A tryptophan, set in a helix beside a leucine, marks the surface considered here on a bacterial HigA family addiction module antidote protein. The binder is a nanobody. All structures and binding outcomes described are computed predictions, and none comes from an experiment.

Target sequence: MPTRAKRTAPSRRQPTHPGAILRQDVLPALALSVTHAARDLRVTRQTLHRLLSESTSVTPDMAVRLGKFCGNGPELWMRMQAAYDLWKAERALQDQVRAIPNRARRRPRLLPGGLRGDKPTRRGVRAEAP

Starting nanobody: QVQLVESGGGMVQPGGSLRLSCAASGFPIVLVHMFWVRRAPGKGPEWVSTINIIEGEIFYADSVKGRFTISRDNAKNTLYLQMNSLKPEDTALYYCLTETHHNGRTEIHWGQGTQVTVSS

Folding the sequences together gives this model.
């Protein structure tokens, strides 16, 4: 078994398109065909196919539909799409952005207490167990 | 409705291995943070490991690093914990749990737990 499982991901990798998650993970987990999923989402098969092929974006309308369909609410779907779009824009604008001054002048210091800083670990498990 | 069912616990000698499973239903696990938490006799819950939504970034408690491996099979909607080099202090009731954020509300769902006992 691998012992190097922890990965520190730089923000340089392309975020996963939400269509890929839906195609590769969600529909199989729900055991649904594209035809059945399109019917449940109240969209055409063509509309859903475009999302699954990553050729179109998740709109707020679609995020609401997916949020109800998957039971997780619309916010994650919008965040995934925004991350994907932001990554693409940063790559496309890299040289232009390099020329933009940082007017915020203050450089962040390492937090003195450190423990609750930018740690990605969700150690906030609620103490109330079943 | 959301359900989490753990399995794979049992009795094992020190140095042994077990693989825990958590079968989820009612939601796709790729869309939520998934956790392993354990409760040793007479102690409160202790976080063991996390796998985050989507890309699946993985974290471990210091006490289990190098010995335990979390993983998931998103298409089968199942979370796993491979536990190697087990020690008596790993004896605990192990739970999978998830944290969902919906309409500005955080909900925590626990499984029933599966017992792991490490003793000679």
């Amino acid at each position: 078994m691998p012992t190097r499982a922890k990965r520190t991901a730089p923000s340089r990798r392309q975020p996963t398109h939400p269509g890929a998650i839906l195609r590769q993970d969600v529909l199989p987990a729900l055991a649904l065909s594209v035809t059945h999923a399109a019917r449940d989402l109240r969209v055409t098969r063509q509309t859903l196919h475009r999302l699954l092929s990553e050729s179109t974006s998740v709109t707020p309308d679609m995020a609401v539909r997916l949020g109800k369909f998957c039971g997780n609410g619309p916010e994650l779907w919008m965040r995934m799409q925004a991350a994907y779009d932001l990554w693409k824009a940063e790559r496309a604008l890299q040289d232009q952005v390099r020329a933009i001054p940082n007017r915020a002048r203050r450089r962040p210091r390492l937090l003195p207490g450190g423990l609750r800083g930018d740690k990605p670990t969700r150690r906030g498990v609620r103490a109330e167990a079943p | 409705q959301v359900q989490l069912v753990e399995s794979g616990g049992g009795m094992v000698q020190p140095g042994g291995s077990l693989r825990l499973s958590c079968a989820a239903s009612g939601f796709p696990i790729v869309l939520v943070h998934m956790f392993w938490v354990r409760r040793a006799p007479g102690k409160g819950p202790e976080w063991v490991s996390t796998i985050n939504i989507i890309e699946g970034e993985i974290f471990y408690a210091d006490s289990v690093k190098g010995r335990f491996t979390i993983s998931r099979d998103n298409a089968k909607n199942t979370l796993y914990l491979q536990m190697n080099s087990l020690k008596p202090e790993d004896t605990a009731l192990y739970y999978c749990l998830t944290e969902t954020h919906h309409n500005g509300r955080t909900e925590i769902h626990w499984g029933q737990g599966t017992q792991v006992t490490v003793s000679s």

Residues are numbered sequentially along each chain, not by an antibody scheme. At the start, the binder's Leu31, in CDR1, lies against target Trp77, Val26, Cys70, Asn72 and Leu76. Nearby, binder Pro28 meets target Val26 and Leu30, and binder Val30 meets target Ile21 and Asp25. From CDR2, Ile53 and Ile54 both reach target Leu76. Each design is made from the best design so far.

The first design carries F59S, in CDR2, and is predicted to fall far short of the starting nanobody in binding the target. Binder Phe59 rests on target Pro120, a familiar pairing of an aromatic face with a proline ring. With serine there, the nanobody has no reliable placement, which suggests that a small polar group cannot stand in for the ring.

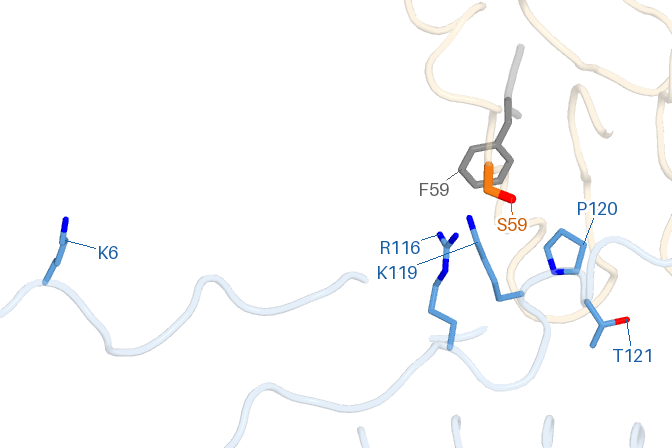
The F59S site is shown near target Lys119, Pro120 and Thr121, with the old side chain gray, the new one orange and target residues blue. Each close-up shows one of several predicted models, with close polar atoms joined by dashes; only those that persist from model to model count as bonds in the text.

L31R weakens predicted binding. The binder's leucine occupies the largely nonpolar patch around target Val26, Cys70, Leu76 and Trp77, whereas the arginine variant cannot be positioned with confidence. The likely difficulty is the cost of burying a charge among these side chains. Leucine stays.

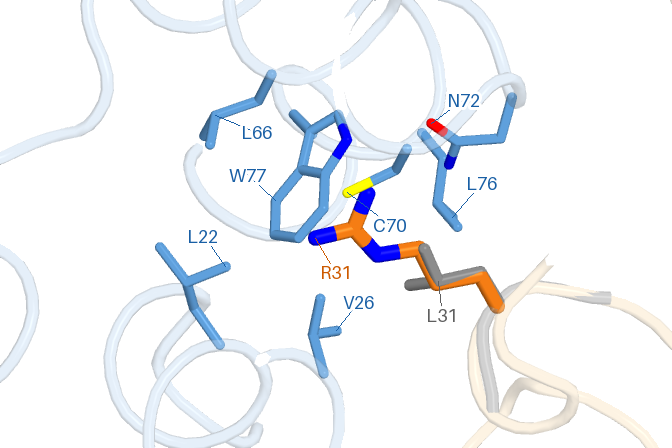
L31R is laid onto the earlier design's pose, among target Val26, Cys70, Leu76 and Trp77.

Predicted affinity after E55T, in CDR2, is sharply reduced. Binder Glu55 has no steady partner on the target in the starting complex, yet the threonine variant yields no trustworthy binding arrangement. The contacts do not explain this loss, and the starting nanobody remains the best design so far.

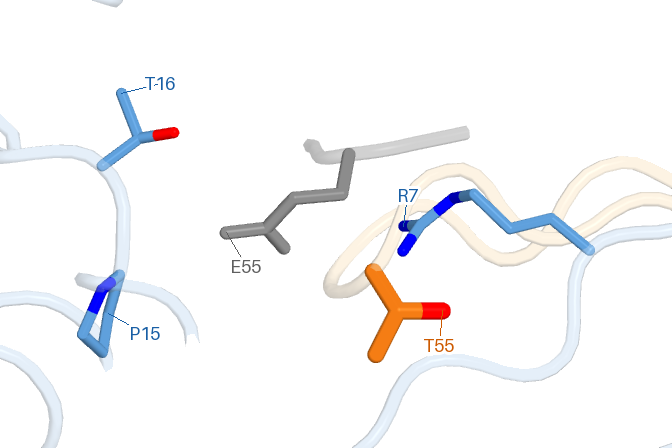
E55T is laid onto the earlier design's pose, near target Arg7, Pro15 and Thr16.

The design carrying H33P, in CDR1, is predicted to outperform the starting nanobody. Binder His33 only grazes target Arg122, and the proline makes no lasting contact, so no new interaction accounts for the gain. Proline restricts backbone rotation and may favor a useful loop shape. H33P is carried forward.

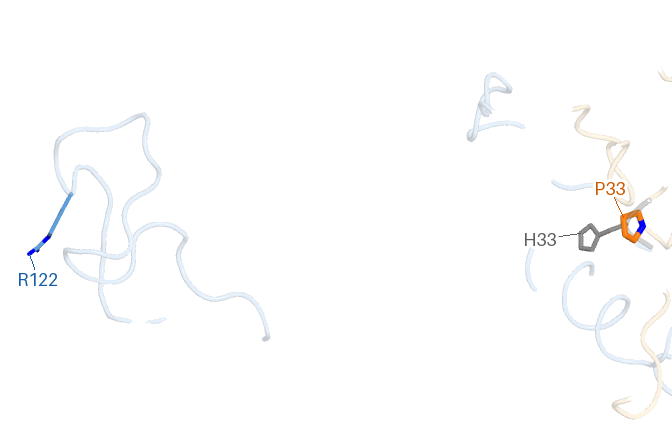
H33P is shown with target Arg122.

F35W weakens modelled binding. Binder Phe35 has no consistent contact in the best design so far, while the tryptophan just brushes target Arg123 and the nanobody sits differently. The larger ring may force an adjustment without earning much contact in return. The edit is dropped.

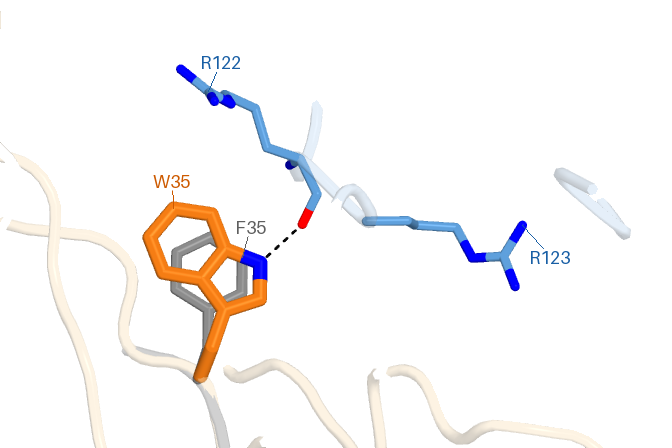
F35W is shown near target Arg122 and Arg123, with the old binder laid onto the new pose.

Computed affinity after I53L/H102Y is improved. Binder Leu53 lies against target Leu76, as the isoleucine does. In CDR3, His102 only skims target Gly67, Gly71 and Gly73, whereas Tyr102 settles onto Gly71, Asn72 and Gly73, a loop whose glycines leave backbone accessible to a flat ring. Binder Glu55 also gains a hydrogen bond to the backbone of target Thr16. This design alone cannot divide the credit, and both edits are kept.

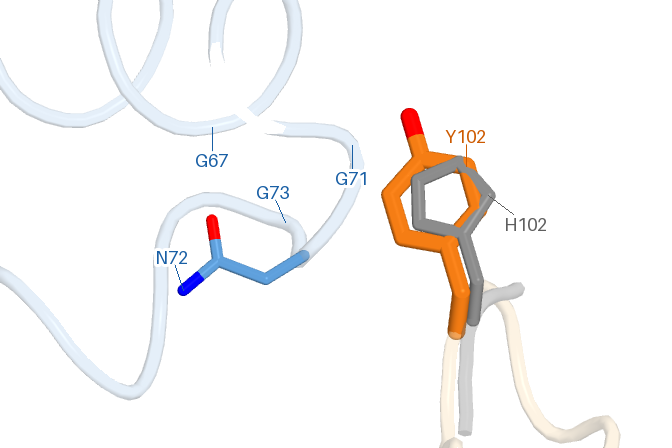
H102Y is shown with target Gly67, Gly71, Asn72 and Gly73, the old binder laid onto the new pose.

With V30H, the nanobody is expected to bind far less well than the best design so far. Binder Val30 fits against Ile21 and Asp25, about a turn apart on a target helix. The histidine variant finds no dependable orientation, plausibly because its larger, more polar ring does not fit that space.

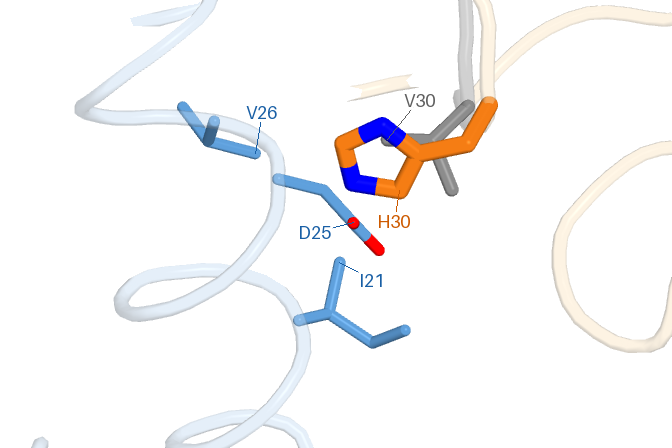
V30H is laid onto the earlier design's pose, beside target Ile21, Asp25 and Val26.

Y102H leaves predicted binding essentially unchanged. The tyrosine's contact with target Gly71, Asn72 and Gly73 gives way to a glancing touch on Gly71, and the nanobody shifts. Because this design restores histidine while retaining Leu53, it suggests that I53L supplies much of the earlier gain, perhaps through a better fit to target Leu76. The best design so far keeps Tyr102.

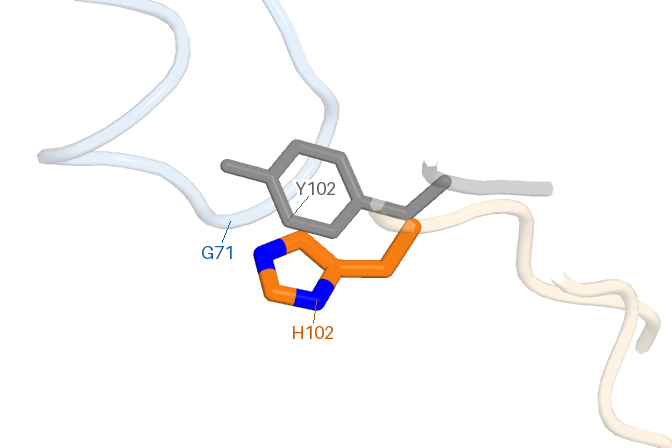
Y102H is shown beside target Gly71, with the old binder laid onto the new pose.

Modelled affinity after P28V is about the same. Valine covers target Val26 and Leu30 just as proline does. Elsewhere, binder Leu31 picks up target Asn72, while binder Val30 loses target Ile21 and binder Tyr102 loses target Gly71. One small nonpolar side chain appears to serve about as well as the other, and the edit is not adopted.

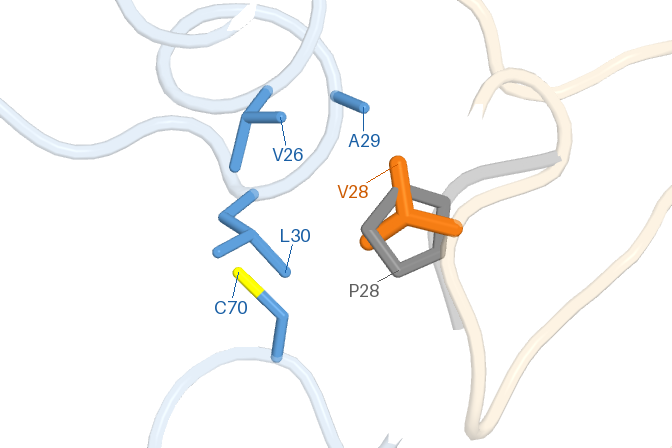
P28V is shown with target Val26, Ala29, Leu30 and Cys70.

The design carrying L31I/T50N underperforms the best design so far by a wide margin in predicted binding. Before the edits, binder Leu31 touches target Val26, Cys70, Leu76 and Trp77, and binder Thr50 has no steady partner. Afterward, no convincing complex emerges. Isoleucine branches closer to the backbone and may fit the patch poorly, but Asn50 could also disturb the nanobody, so neither edit can be singled out.

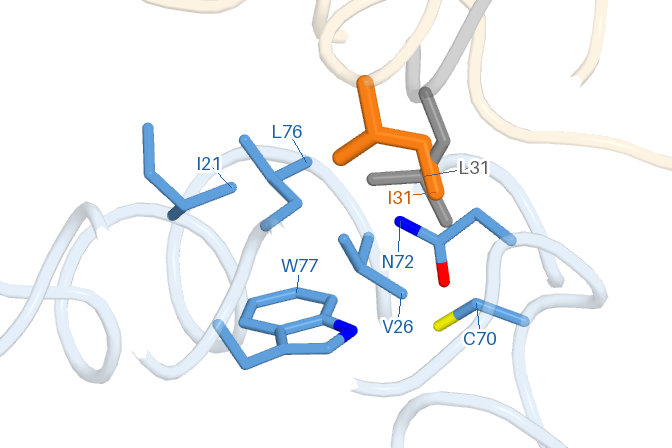
L31I is shown among target Ile21, Val26, Cys70, Leu76 and Trp77.

V30I greatly weakens computed binding. The isoleucine still meets target Ile21 and Asp25, but binder Glu55 loses its hydrogen bond to the backbone of target Thr16, and binder Tyr102 parts from target Gly71. Taken with V30H, this suggests a tight space in which even one extra carbon can unsettle contacts elsewhere. Valine is retained.

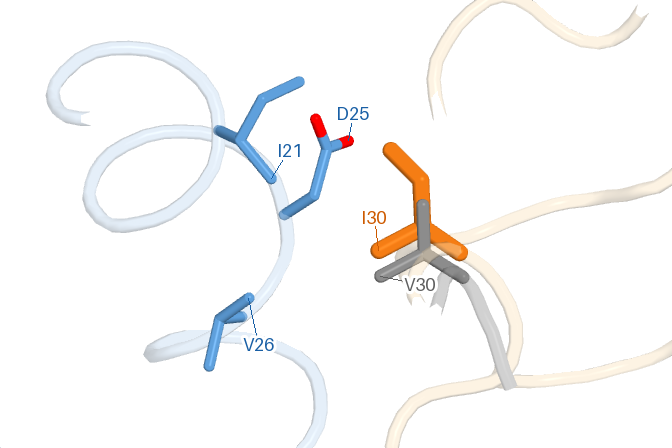
V30I is shown against target Ile21, Asp25 and Val26.

Expected affinity after F59Q is much reduced. Binder Phe59 no longer holds a steady target contact in the best design so far, yet the glutamine variant cannot be placed reliably. Contact with target Pro120 therefore cannot explain both this result and that of F59S. The ring may instead support the nanobody's own structure around CDR2, in a way that neither polar replacement does.

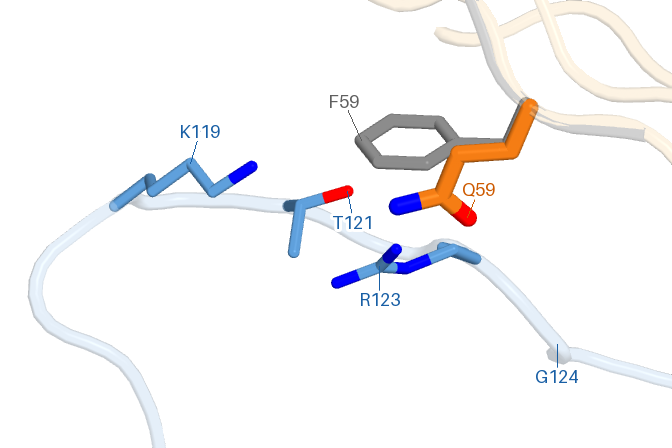
F59Q is laid onto the earlier design's pose, near target Lys119, Thr121, Arg123 and Gly124.

With V30I/H101L, the nanobody is predicted to bind far more weakly than the best design so far. Binder Val30 adjoins target Ile21 and Asp25, and binder His101 only just reaches target Asn72, but the edited nanobody has no well-defined position. V30I alone causes a large predicted loss and may suffice here. H101L does not rescue it, and its own effect is unknown.

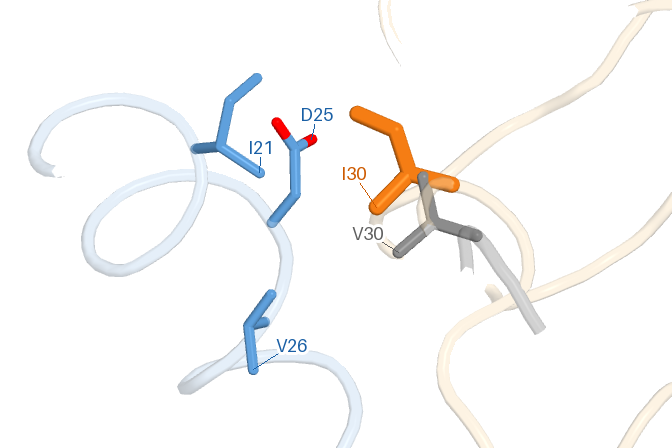
The V30I edit of this pair is shown with target Ile21, Asp25 and Val26.

F35V leaves modelled binding about where it is. In the best design so far, binder Phe35 now leans on target Val125, and valine preserves that nonpolar contact. Set beside F35W, this implies that the position accepts a smaller side chain more readily than a larger one. With no clear gain, phenylalanine stays.

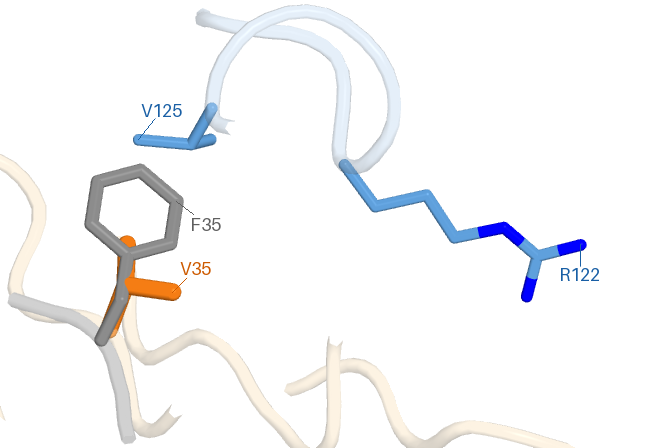
F35V is shown with target Arg122 and Val125.

Predicted affinity after P28D/N52G is severely reduced. Binder Pro28 lies on target Val26 and Leu30, and binder Asn52 lightly touches target Pro120, while the variant's placement is uncertain. Aspartate would bring a charge to a nonpolar surface, and glycine could loosen CDR2. Either or both may be responsible, and neither is kept.

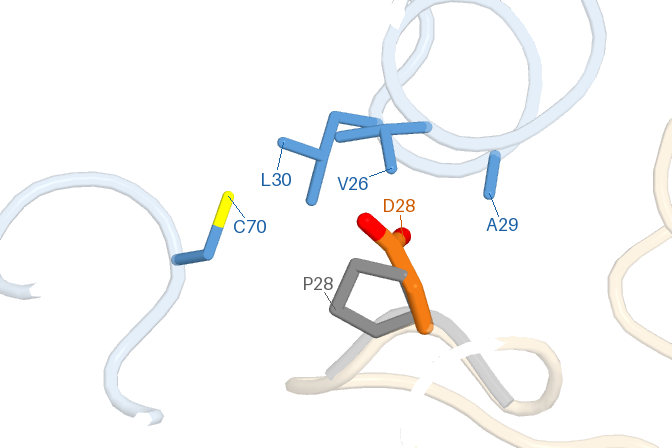
P28D is laid onto the earlier design's pose, near target Val26, Ala29, Leu30 and Cys70.

The design carrying P28F outperforms the best design so far in predicted binding. Phenylalanine keeps the proline's contacts with target Val26 and Leu30 and extends to Ala29 and Cys70. As the nanobody shifts, its Ile54 trades target Leu76 for Thr16, and its Asn74 gains a hydrogen bond to target Asp25. Binder Leu31 releases target Val26, and binder Asn77 leaves target Ala29. The ring probably helps by covering nonpolar surface that proline and valine cannot reach, and it is kept.

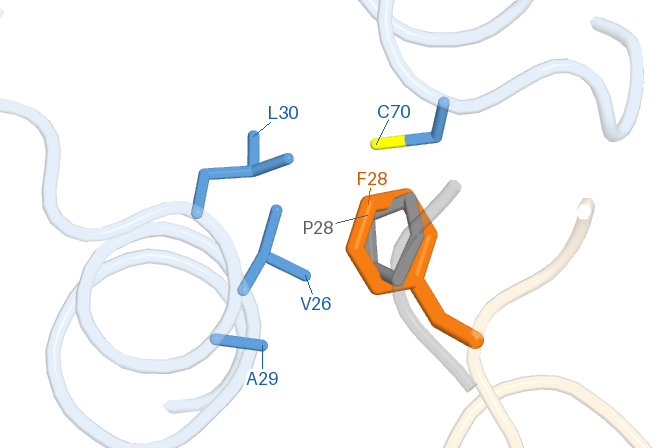
P28F is shown with target Val26, Ala29, Leu30 and Cys70.

The best design overall carries P28F/H33P/I53L/H102Y. It is predicted to bind far better than the starting nanobody, and its interface is modelled with confidence.

Final nanobody: QVQLVESGGGMVQPGGSLRLSCAASGFFIVLVPMFWVRRAPGKGPEWVSTINLIEGEIFYADSVKGRFTISRDNAKNTLYLQMNSLKPEDTALYYCLTETHYNGRTEIHWGQGTQVTVSS

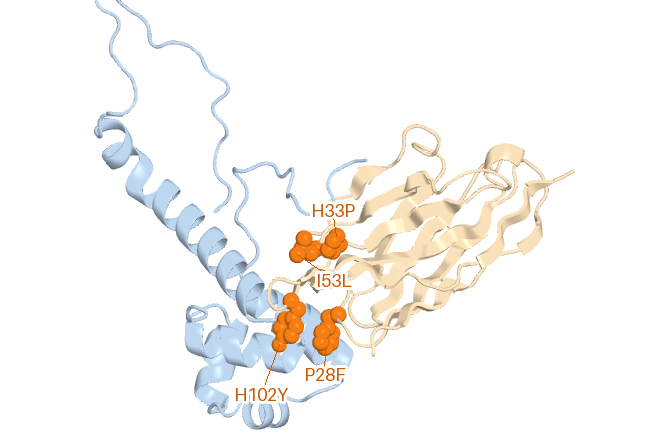
The whole final complex is shown with the target pale blue, the binder pale orange and the side chains that differ from the start as orange spheres.

The predictions favor a binder that covers this target's nonpolar helical surface with closely fitted side chains. In CDR1, that means phenylalanine at 28 over target Val26, Ala29, Leu30 and Cys70, a compact valine at 30 against Ile21 and Asp25, and leucine at 31 against Cys70, Leu76 and Trp77. In CDR2, it means leucine at 53 on target Leu76, with isoleucine at 54, never varied here, on Thr16, Ile21 and Met80.

Polar contacts surround this core in the final model. Binder Glu55 forms a salt bridge with target Arg7 and hydrogen bonds with Thr16. Binder Glu57, Asn74 and Glu99 pair with target Thr8, Asp25 and Arg4 respectively, although no edit tests them. Proline at binder position 33 and phenylalanine at 59 are favored without steady contacts, while 102 accepts tyrosine or histidine and 35 accepts phenylalanine or valine. The predictions argue against enlarging binder positions 30 or 35, placing a charge at 31 or possibly 28, exchanging Glu55 for threonine, and giving up the ring at 59 for a polar side chain.